Mutations in a minibinder against a DUF1643 protein

The target was a DUF1643 domain-containing protein from Acaryochloris, possibly a single domain of it.

Target sequence: MITIGNERSGAAFSPCRTWRYQLWRRWNGTPLIIIIGLNPSTADESYNDPTITRCMGFAQREGYGGLLMLNLFAFRATAPADLKEAQDPIGPENDGVILSKCQNQDRVIVAWGNHGGFCGRDRIISTLLNSSATKVECFGVTQSGCPRHPLYLKKDTPLVQWSG

Starting minibinder, the initial working design: NREEAEEKFFKLLDLSTEAFKEEYGNGGSDDDDDDYDEDEVEEFGDIMQEFYDKHLRKGKVDNVIDDFLEYFKETDPEKFKKVYKELVKLIR

Modelled complex:
Amino acid sequence: MITIGNERSGAAFSPCRTWRYQLWRRWNGTPLIIIIGLNPSTADESYNDPTITRCMGFAQREGYGGLLMLNLFAFRATAPADLKEAQDPIGPENDGVILSKCQNQDRVIVAWGNHGGFCGRDRIISTLLNSSATKVECFGVTQSGCPRHPLYLKKDTPLVQWSG
Amino acid sequence: NREEAEEKFFKLLDLSTEAFKEEYGNGGSDDDDDDYDEDEVEEFGDIMQEFYDKHLRKGKVDNVIDDFLEYFKETDPEKFKKVYKELVKLIR
């Protein structure tokens, strides 16, 4: 896992950049809020895609000094179909990163949408989060019971407890 | 400029999401109504993100709305036909 950027803006990738395990943005010295999405798209150590821009807005709304973006799948893909065709969509270091970063957090937000059930990933990560004693929240649930993806949510969408 | 183009993109995203909730929701009139087909809204979100990544990222910042409508029509003409009337109402 290779860290690129600096403490204010960066990302952690595999050497080939196929998997993005972490992305962070920091604008002050308070703690980062963690959001777990589906999988990375095009954002990198310096470039924001629309999802990252929305998540930064939610982090600011909640009074945090930064964002740490994690994902169910570390494989970079713009479309869910490409994710489902990947040989290893999860990435070998992803579970370790999620566990390490979510330990002793007051809050973790889950927001992976309806595709999170692929490979049973949502249940695997929910179990991992429960073992960390982390309070898990979401922006509400879809009709299928999945935590809503942040891209199409209004700025004032409230956080609620997510029961997995 | 790029900053203005991004503001137009996010405004378009918000308005288009509302149009989809109207067309694919069975009684949706306001936000946070659970009577809409969220799979269709997520698929639309994918189209918007692909438009951003393929067209706006590379400095194509003029005529964001028109460029998106052309991209949407070419990418998924059936969804485009369903939501076009409501979307145009919201853009005006």

All structures and binding effects here were computed rather than measured, and could be mistaken.

With E42D and R57K in the binder's second helix, the predicted complex seemed far more loosely bound. E42 had hydrogen-bonded to the backbone of target N114 and rested against N114 and Y152, while R57 lay against target Y47. Both mutations kept the charge but changed the reach, and the design could not be placed reliably. Blame could not be divided between them, and neither was kept.

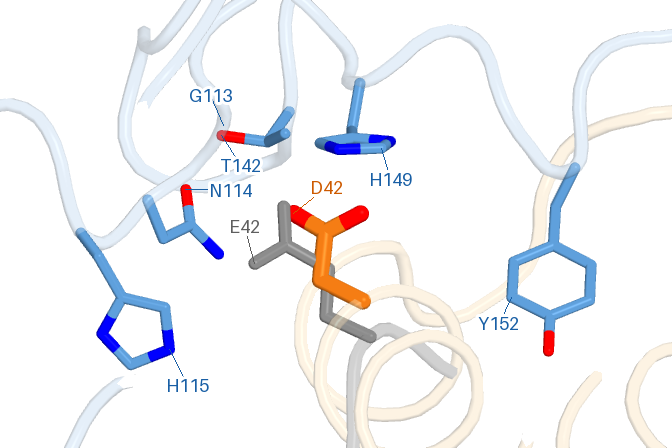
E42D near target N114, H115 and Y152, with the old side chain gray, the new one orange and target residues blue. Here and below, any dashes link polar atoms that lie close in one sampled model; the text follows the consensus of the predictions, so the two can differ.

The predicted interaction between the target and the E6M variant suffered. E6, in the binder's first helix, had made no consistent contact with the target, and the methionine design had no dependable binding position. The contacts did not explain the loss, and E6 stayed.

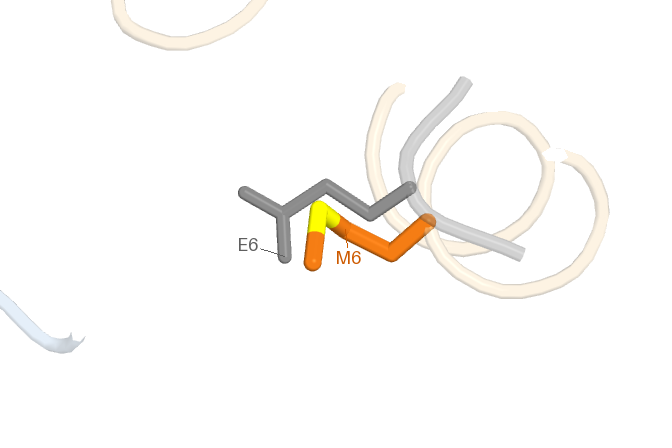
E6M, with no target residue near enough to draw.

Modelling suggested that Y52F and R57Y together left affinity about where it was. Binder Y52 had touched target Y47 and P50, whereas phenylalanine touched target D49 and P50. Tyrosine at 57 took over arginine's contact with Y47, and binder Q49 lost a hydrogen bond to target S41. The rings probably provided similar cover for this patch. The working design was unchanged.

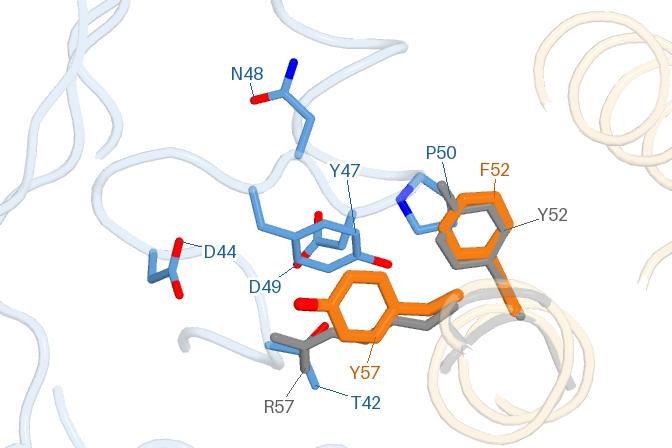
Y52F and R57Y beside target Y47, D49 and P50.

The predicted effect of E38L on target engagement was a large reduction. E38, in the binder's second helix, had leaned against target T142 and formed a salt bridge with R148. Leucine could not pair with that positive charge, a likely reason why no convincing arrangement of the complex emerged. It was dropped.

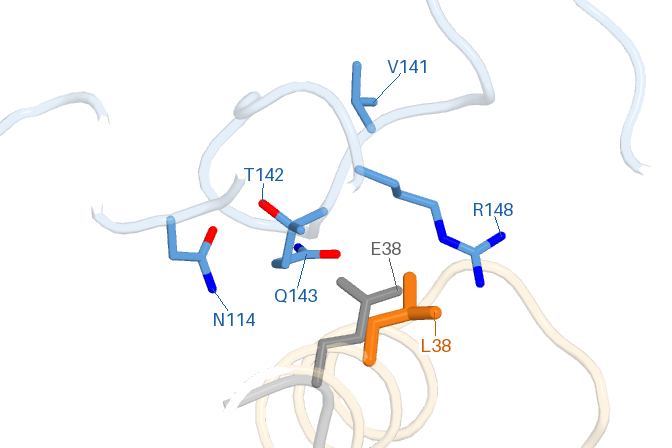
E38L near target T142, Q143 and R148.

The E38D variant gave a predicted gain in affinity. Aspartate preserved the T142 contact and the R148 salt bridge, and added a hydrogen bond to the backbone of target Q143. Being one carbon shorter, it may have held the same charge in a better position against this loop. E38D entered the working design.

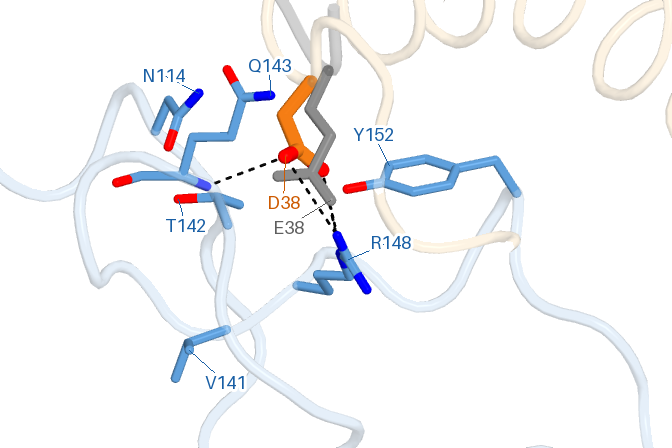
E38D among target T142, Q143, R148 and Y152.

Predicted binding with D38F and E42L worsened sharply. The mutations removed the binder's salt bridge to target R148 and its hydrogen bonds to the backbones of Q143 and N114, leaving the binding position uncertain. Hydrophobic side chains could not replace those polar bonds, though each mutation's share of the loss was unknown. Both acids were retained.

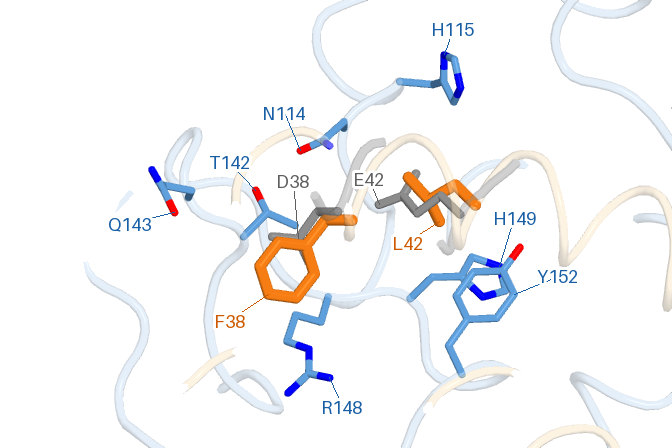
D38F and E42L near target N114, Q143, R148 and Y152.

With R2E, the modelled complex seemed about as tightly bound as before. Neither arginine nor glutamate at the start of the binder's first helix made a lasting target contact, which probably explained why the charge reversal mattered little. Binder E42 lost some packing against target N114. The mutation was not adopted.

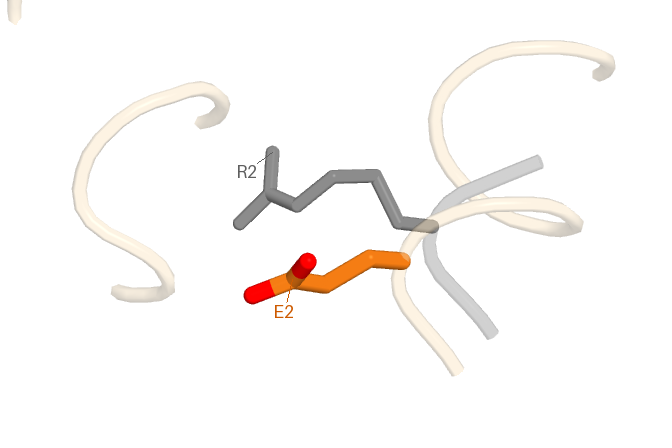
R2E, with no target residue within drawing range.

The computed interaction between the target and the V41M and Q49L variant benefited. In the binder's second helix, methionine maintained valine's contact with target Y152. Q49 had hydrogen-bonded to target S41 and T51 and touched P50; leucine gave up those bonds, kept P50 and reached L151. Nonpolar packing may have outweighed the polar losses, which also included the bond from binder D53 to target T42 and the salt bridge from binder D33 to target K154. Neither mutation was tested alone, and both joined the working design.

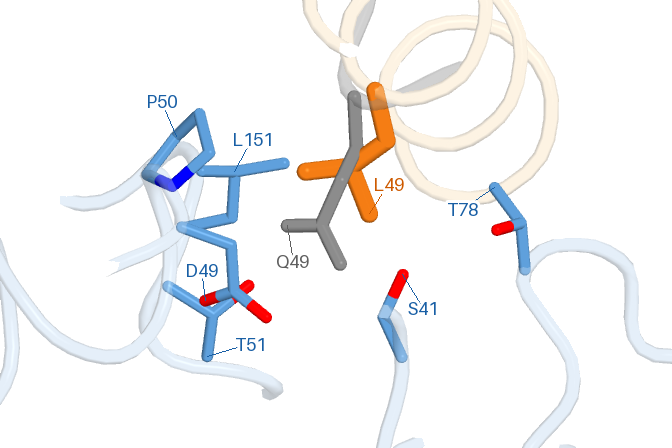
Q49L beside target S41, P50, T51 and L151.

Modelling suggested that L13R left affinity much lower than before. L13, in the binder's first helix, had sat against target L151, and the arginine design found no reliable placement. A positive charge probably suited neither that nonpolar partner nor the nearby target R54. Leucine stayed.

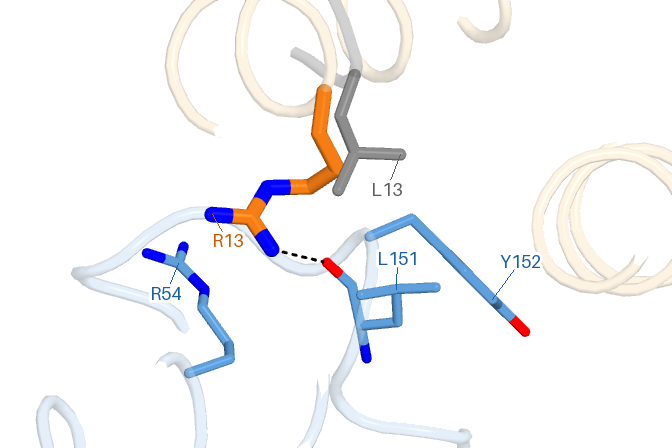
L13R near target R54, L151 and Y152.

For Y52T with R57E, predicted target engagement was greatly reduced. Binder Y52 had covered target Y47 and P50, with R57 also touching Y47, but the new complex was too uncertain to assign contacts. Threonine offered much less surface than a ring, and glutamate may have been repelled by nearby target D44. Either could have been responsible, and both were discarded.

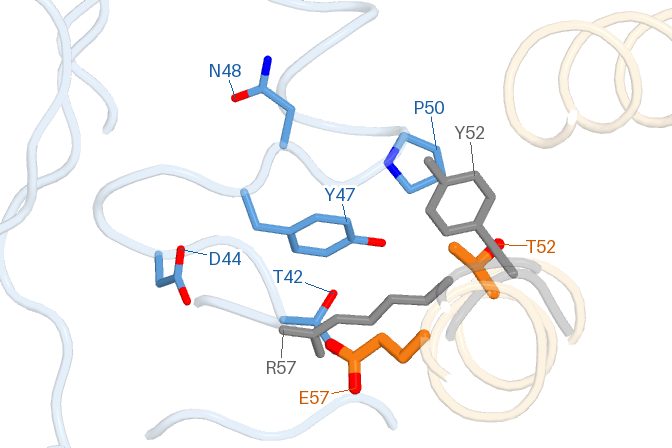
Y52T and R57E near target D44, Y47 and P50.

The Y36R variant gave a predicted loss of affinity. Y36, in the binder loop before the second helix, had made a backbone hydrogen bond to target Q143, which arginine only grazed. A backbone bond does not require a particular side chain, so the mutation may have shifted the loop. Y36 was kept.

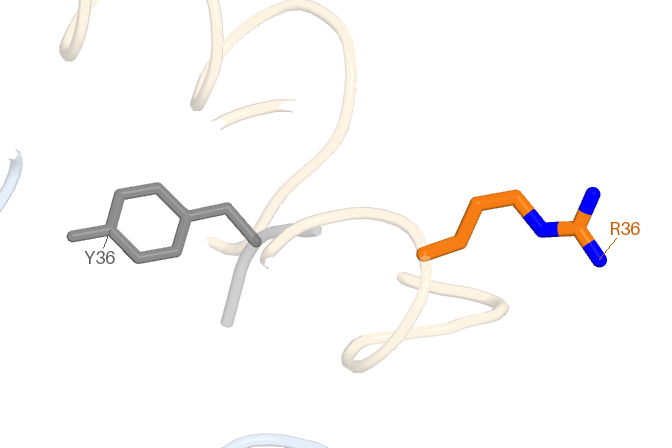
Y36R, with the old binder superimposed on the new pose and no target residue close enough to show.

Predicted binding with E42S worsened greatly. Glutamate had fitted against target G113, N114 and Y152 and hydrogen-bonded to the N114 backbone. Serine merely brushed Y152, and binder D38 lost a hydrogen bond to that same tyrosine. Serine was probably too short to span the gap, and this single mutation showed that position 42 mattered in its own right. It was set aside.

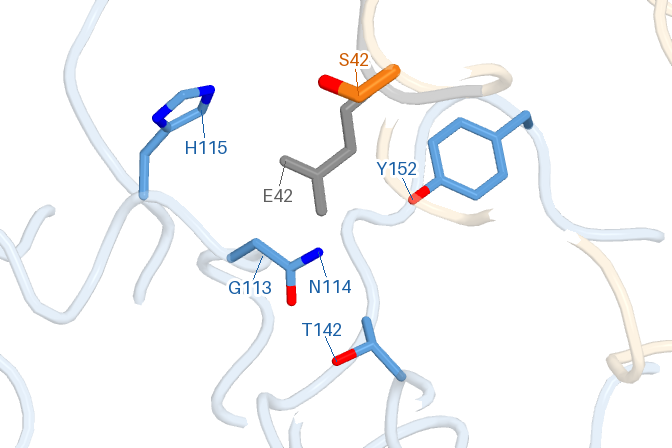
E42S near target G113, N114 and Y152.

With F9V and R57K, the predicted complex seemed much more loosely bound. Binder F9, in the first helix, had rested on target P50, and R57 on Y47; afterwards no trustworthy pose was found. Valine lacked the flat face with which aromatic rings stack on proline. However, R57K had also appeared in an earlier large loss, so F9V could not be singled out. Neither was carried forward.

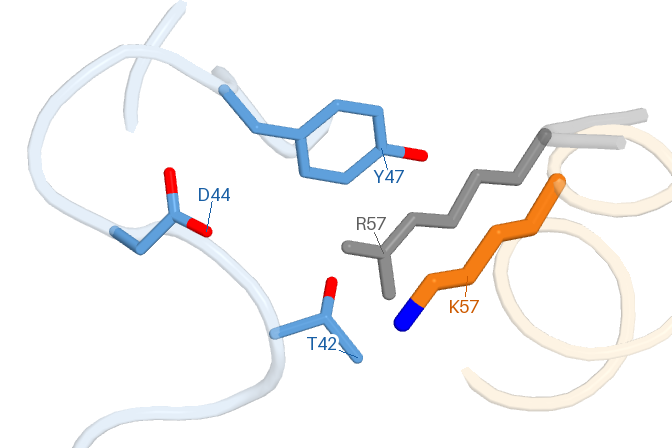
R57K near target T42, D44 and Y47.

The predicted interaction between the target and the D46V and Y52H variant benefited greatly. In the binder's second helix, D46 had touched target P80, while valine met A79, a small nonpolar partner. Histidine retained tyrosine's contacts with target Y47 and P50 and added a hydrogen bond to Y47. Farther away, binder D33 regained its salt bridge to target K154, and binder Y36 settled against target R148 and Y152. The gain may thus have been spread across the interface, and neither mutation could take sole credit. Both entered the working design.

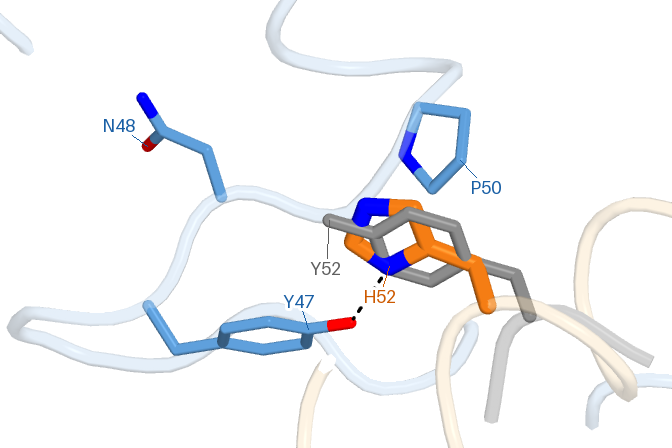
Y52H beside target Y47, N48 and P50.

Modelling suggested that F10Q left affinity far lower than before. F10, in the binder's first helix, had covered target P50 and T53, whereas glutamine touched only T53. Other contacts shifted: binder D38 recovered a bond to the target Q143 backbone but lost packing against R148, and binder Y36 gained a bond to R148 but left target L153. Removing the ring from P50 was the likeliest cause, and F10 stayed.

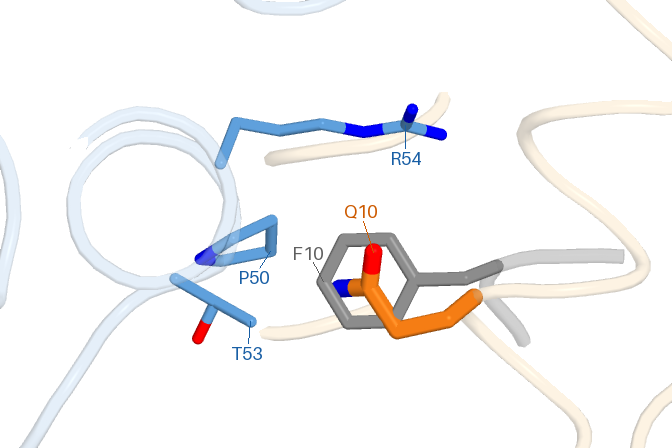
F10Q near target P50, T53 and R54.

When R2E was tried on the updated working design, predicted target engagement was comparable to that without it. Position 2 again had no regular target partner, although binder Y36 lost its contact with target L153. This supported the view that charge there mattered little. R2 was left in place.

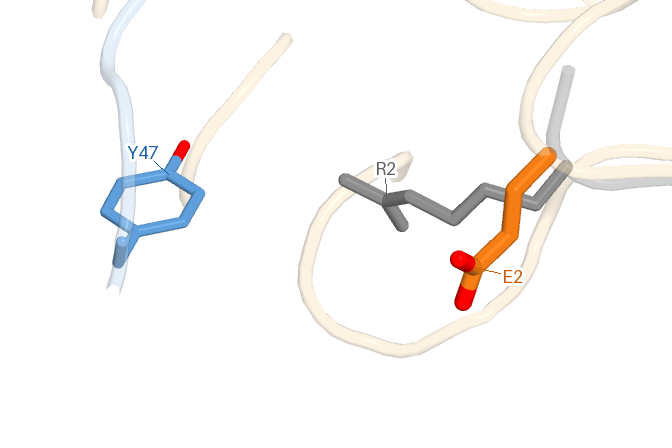
R2E, shown with target Y47.

The variant with E42Q and E50S gave a large predicted loss of affinity. Glutamine hydrogen-bonded to target H115 in place of E42's contacts with G113 and N114. Binder E50, also in the second helix, had lain against target T78, which serine scarcely reached. The binder's loop lost its D33 salt bridge to target K154 and its D34 and Y36 contacts with target R148. Glutamate's length alone may not have been enough at 42, but E50S clouded that inference. Neither was kept.

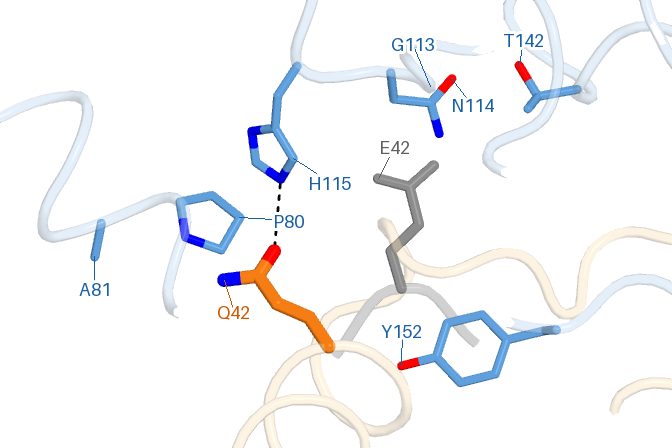
E42Q near target G113, N114, H115 and Y152.

Predicted binding with F10E worsened, though less than with F10Q. Glutamate formed a salt bridge with target R54 but gave up the ring's contacts with P50 and T53. The salt bridge from binder D33 to target K154 also disappeared, along with some packing by binder Y36 and D38. The new charge pair may have partly offset the missing ring, but phenylalanine remained preferable and was retained.

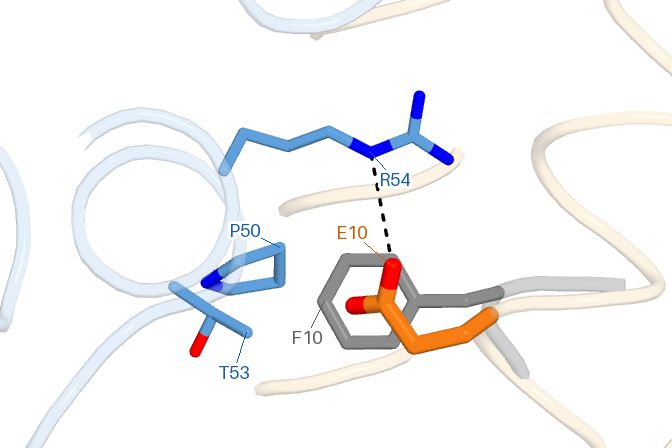
F10E near target P50, T53 and R54.

The best design overall carried E38D, V41M, D46V, Q49L and Y52H. It was predicted to bind far better than the starting design, with a confidently modelled interface.

Final sequence: NREEAEEKFFKLLDLSTEAFKEEYGNGGSDDDDDDYDDDEMEEFGVIMLEFHDKHLRKGKVDNVIDDFLEYFKETDPEKFKKVYKELVKLIR

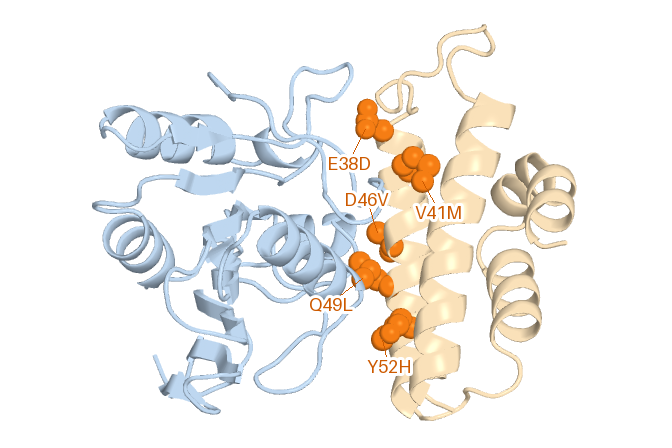
The whole final complex, with the target pale blue, the binder pale orange and side chains that differ from the start as orange spheres.

Taken together, the predictions favored nonpolar cover over target P50 and L151, supplied by binder F9, F10, L13 and L49. Single mutations supported an aromatic ring at 10 and a hydrophobic side chain at 13, with polar or charged replacements to be avoided. Binder M41 against target Y152 and V46 against target A79 added nonpolar contact, though each arrived with another mutation.

At the target loops bearing N114 and R148, the predictions favored acids of particular lengths: aspartate at binder position 38 to pair with R148, and glutamate at 42 to reach the N114 backbone. Every design that removed either acid or shortened E42 fared far worse. Tyrosine was preferred to arginine at binder position 36. Binder D14 and D33 paired with target R54 and K154, but were never mutated.

Around target Y47, the favored combination was H52, a ring that could also hydrogen-bond, and R57, which ended up paired with target D44. Aromatic rings at both binder positions were tolerated, while T52, K57 and E57 appeared only in double mutants with large predicted losses and merited caution. Away from the interface, binder position 2 accepted either charge, but methionine was disfavored at 6 for reasons the contacts did not reveal.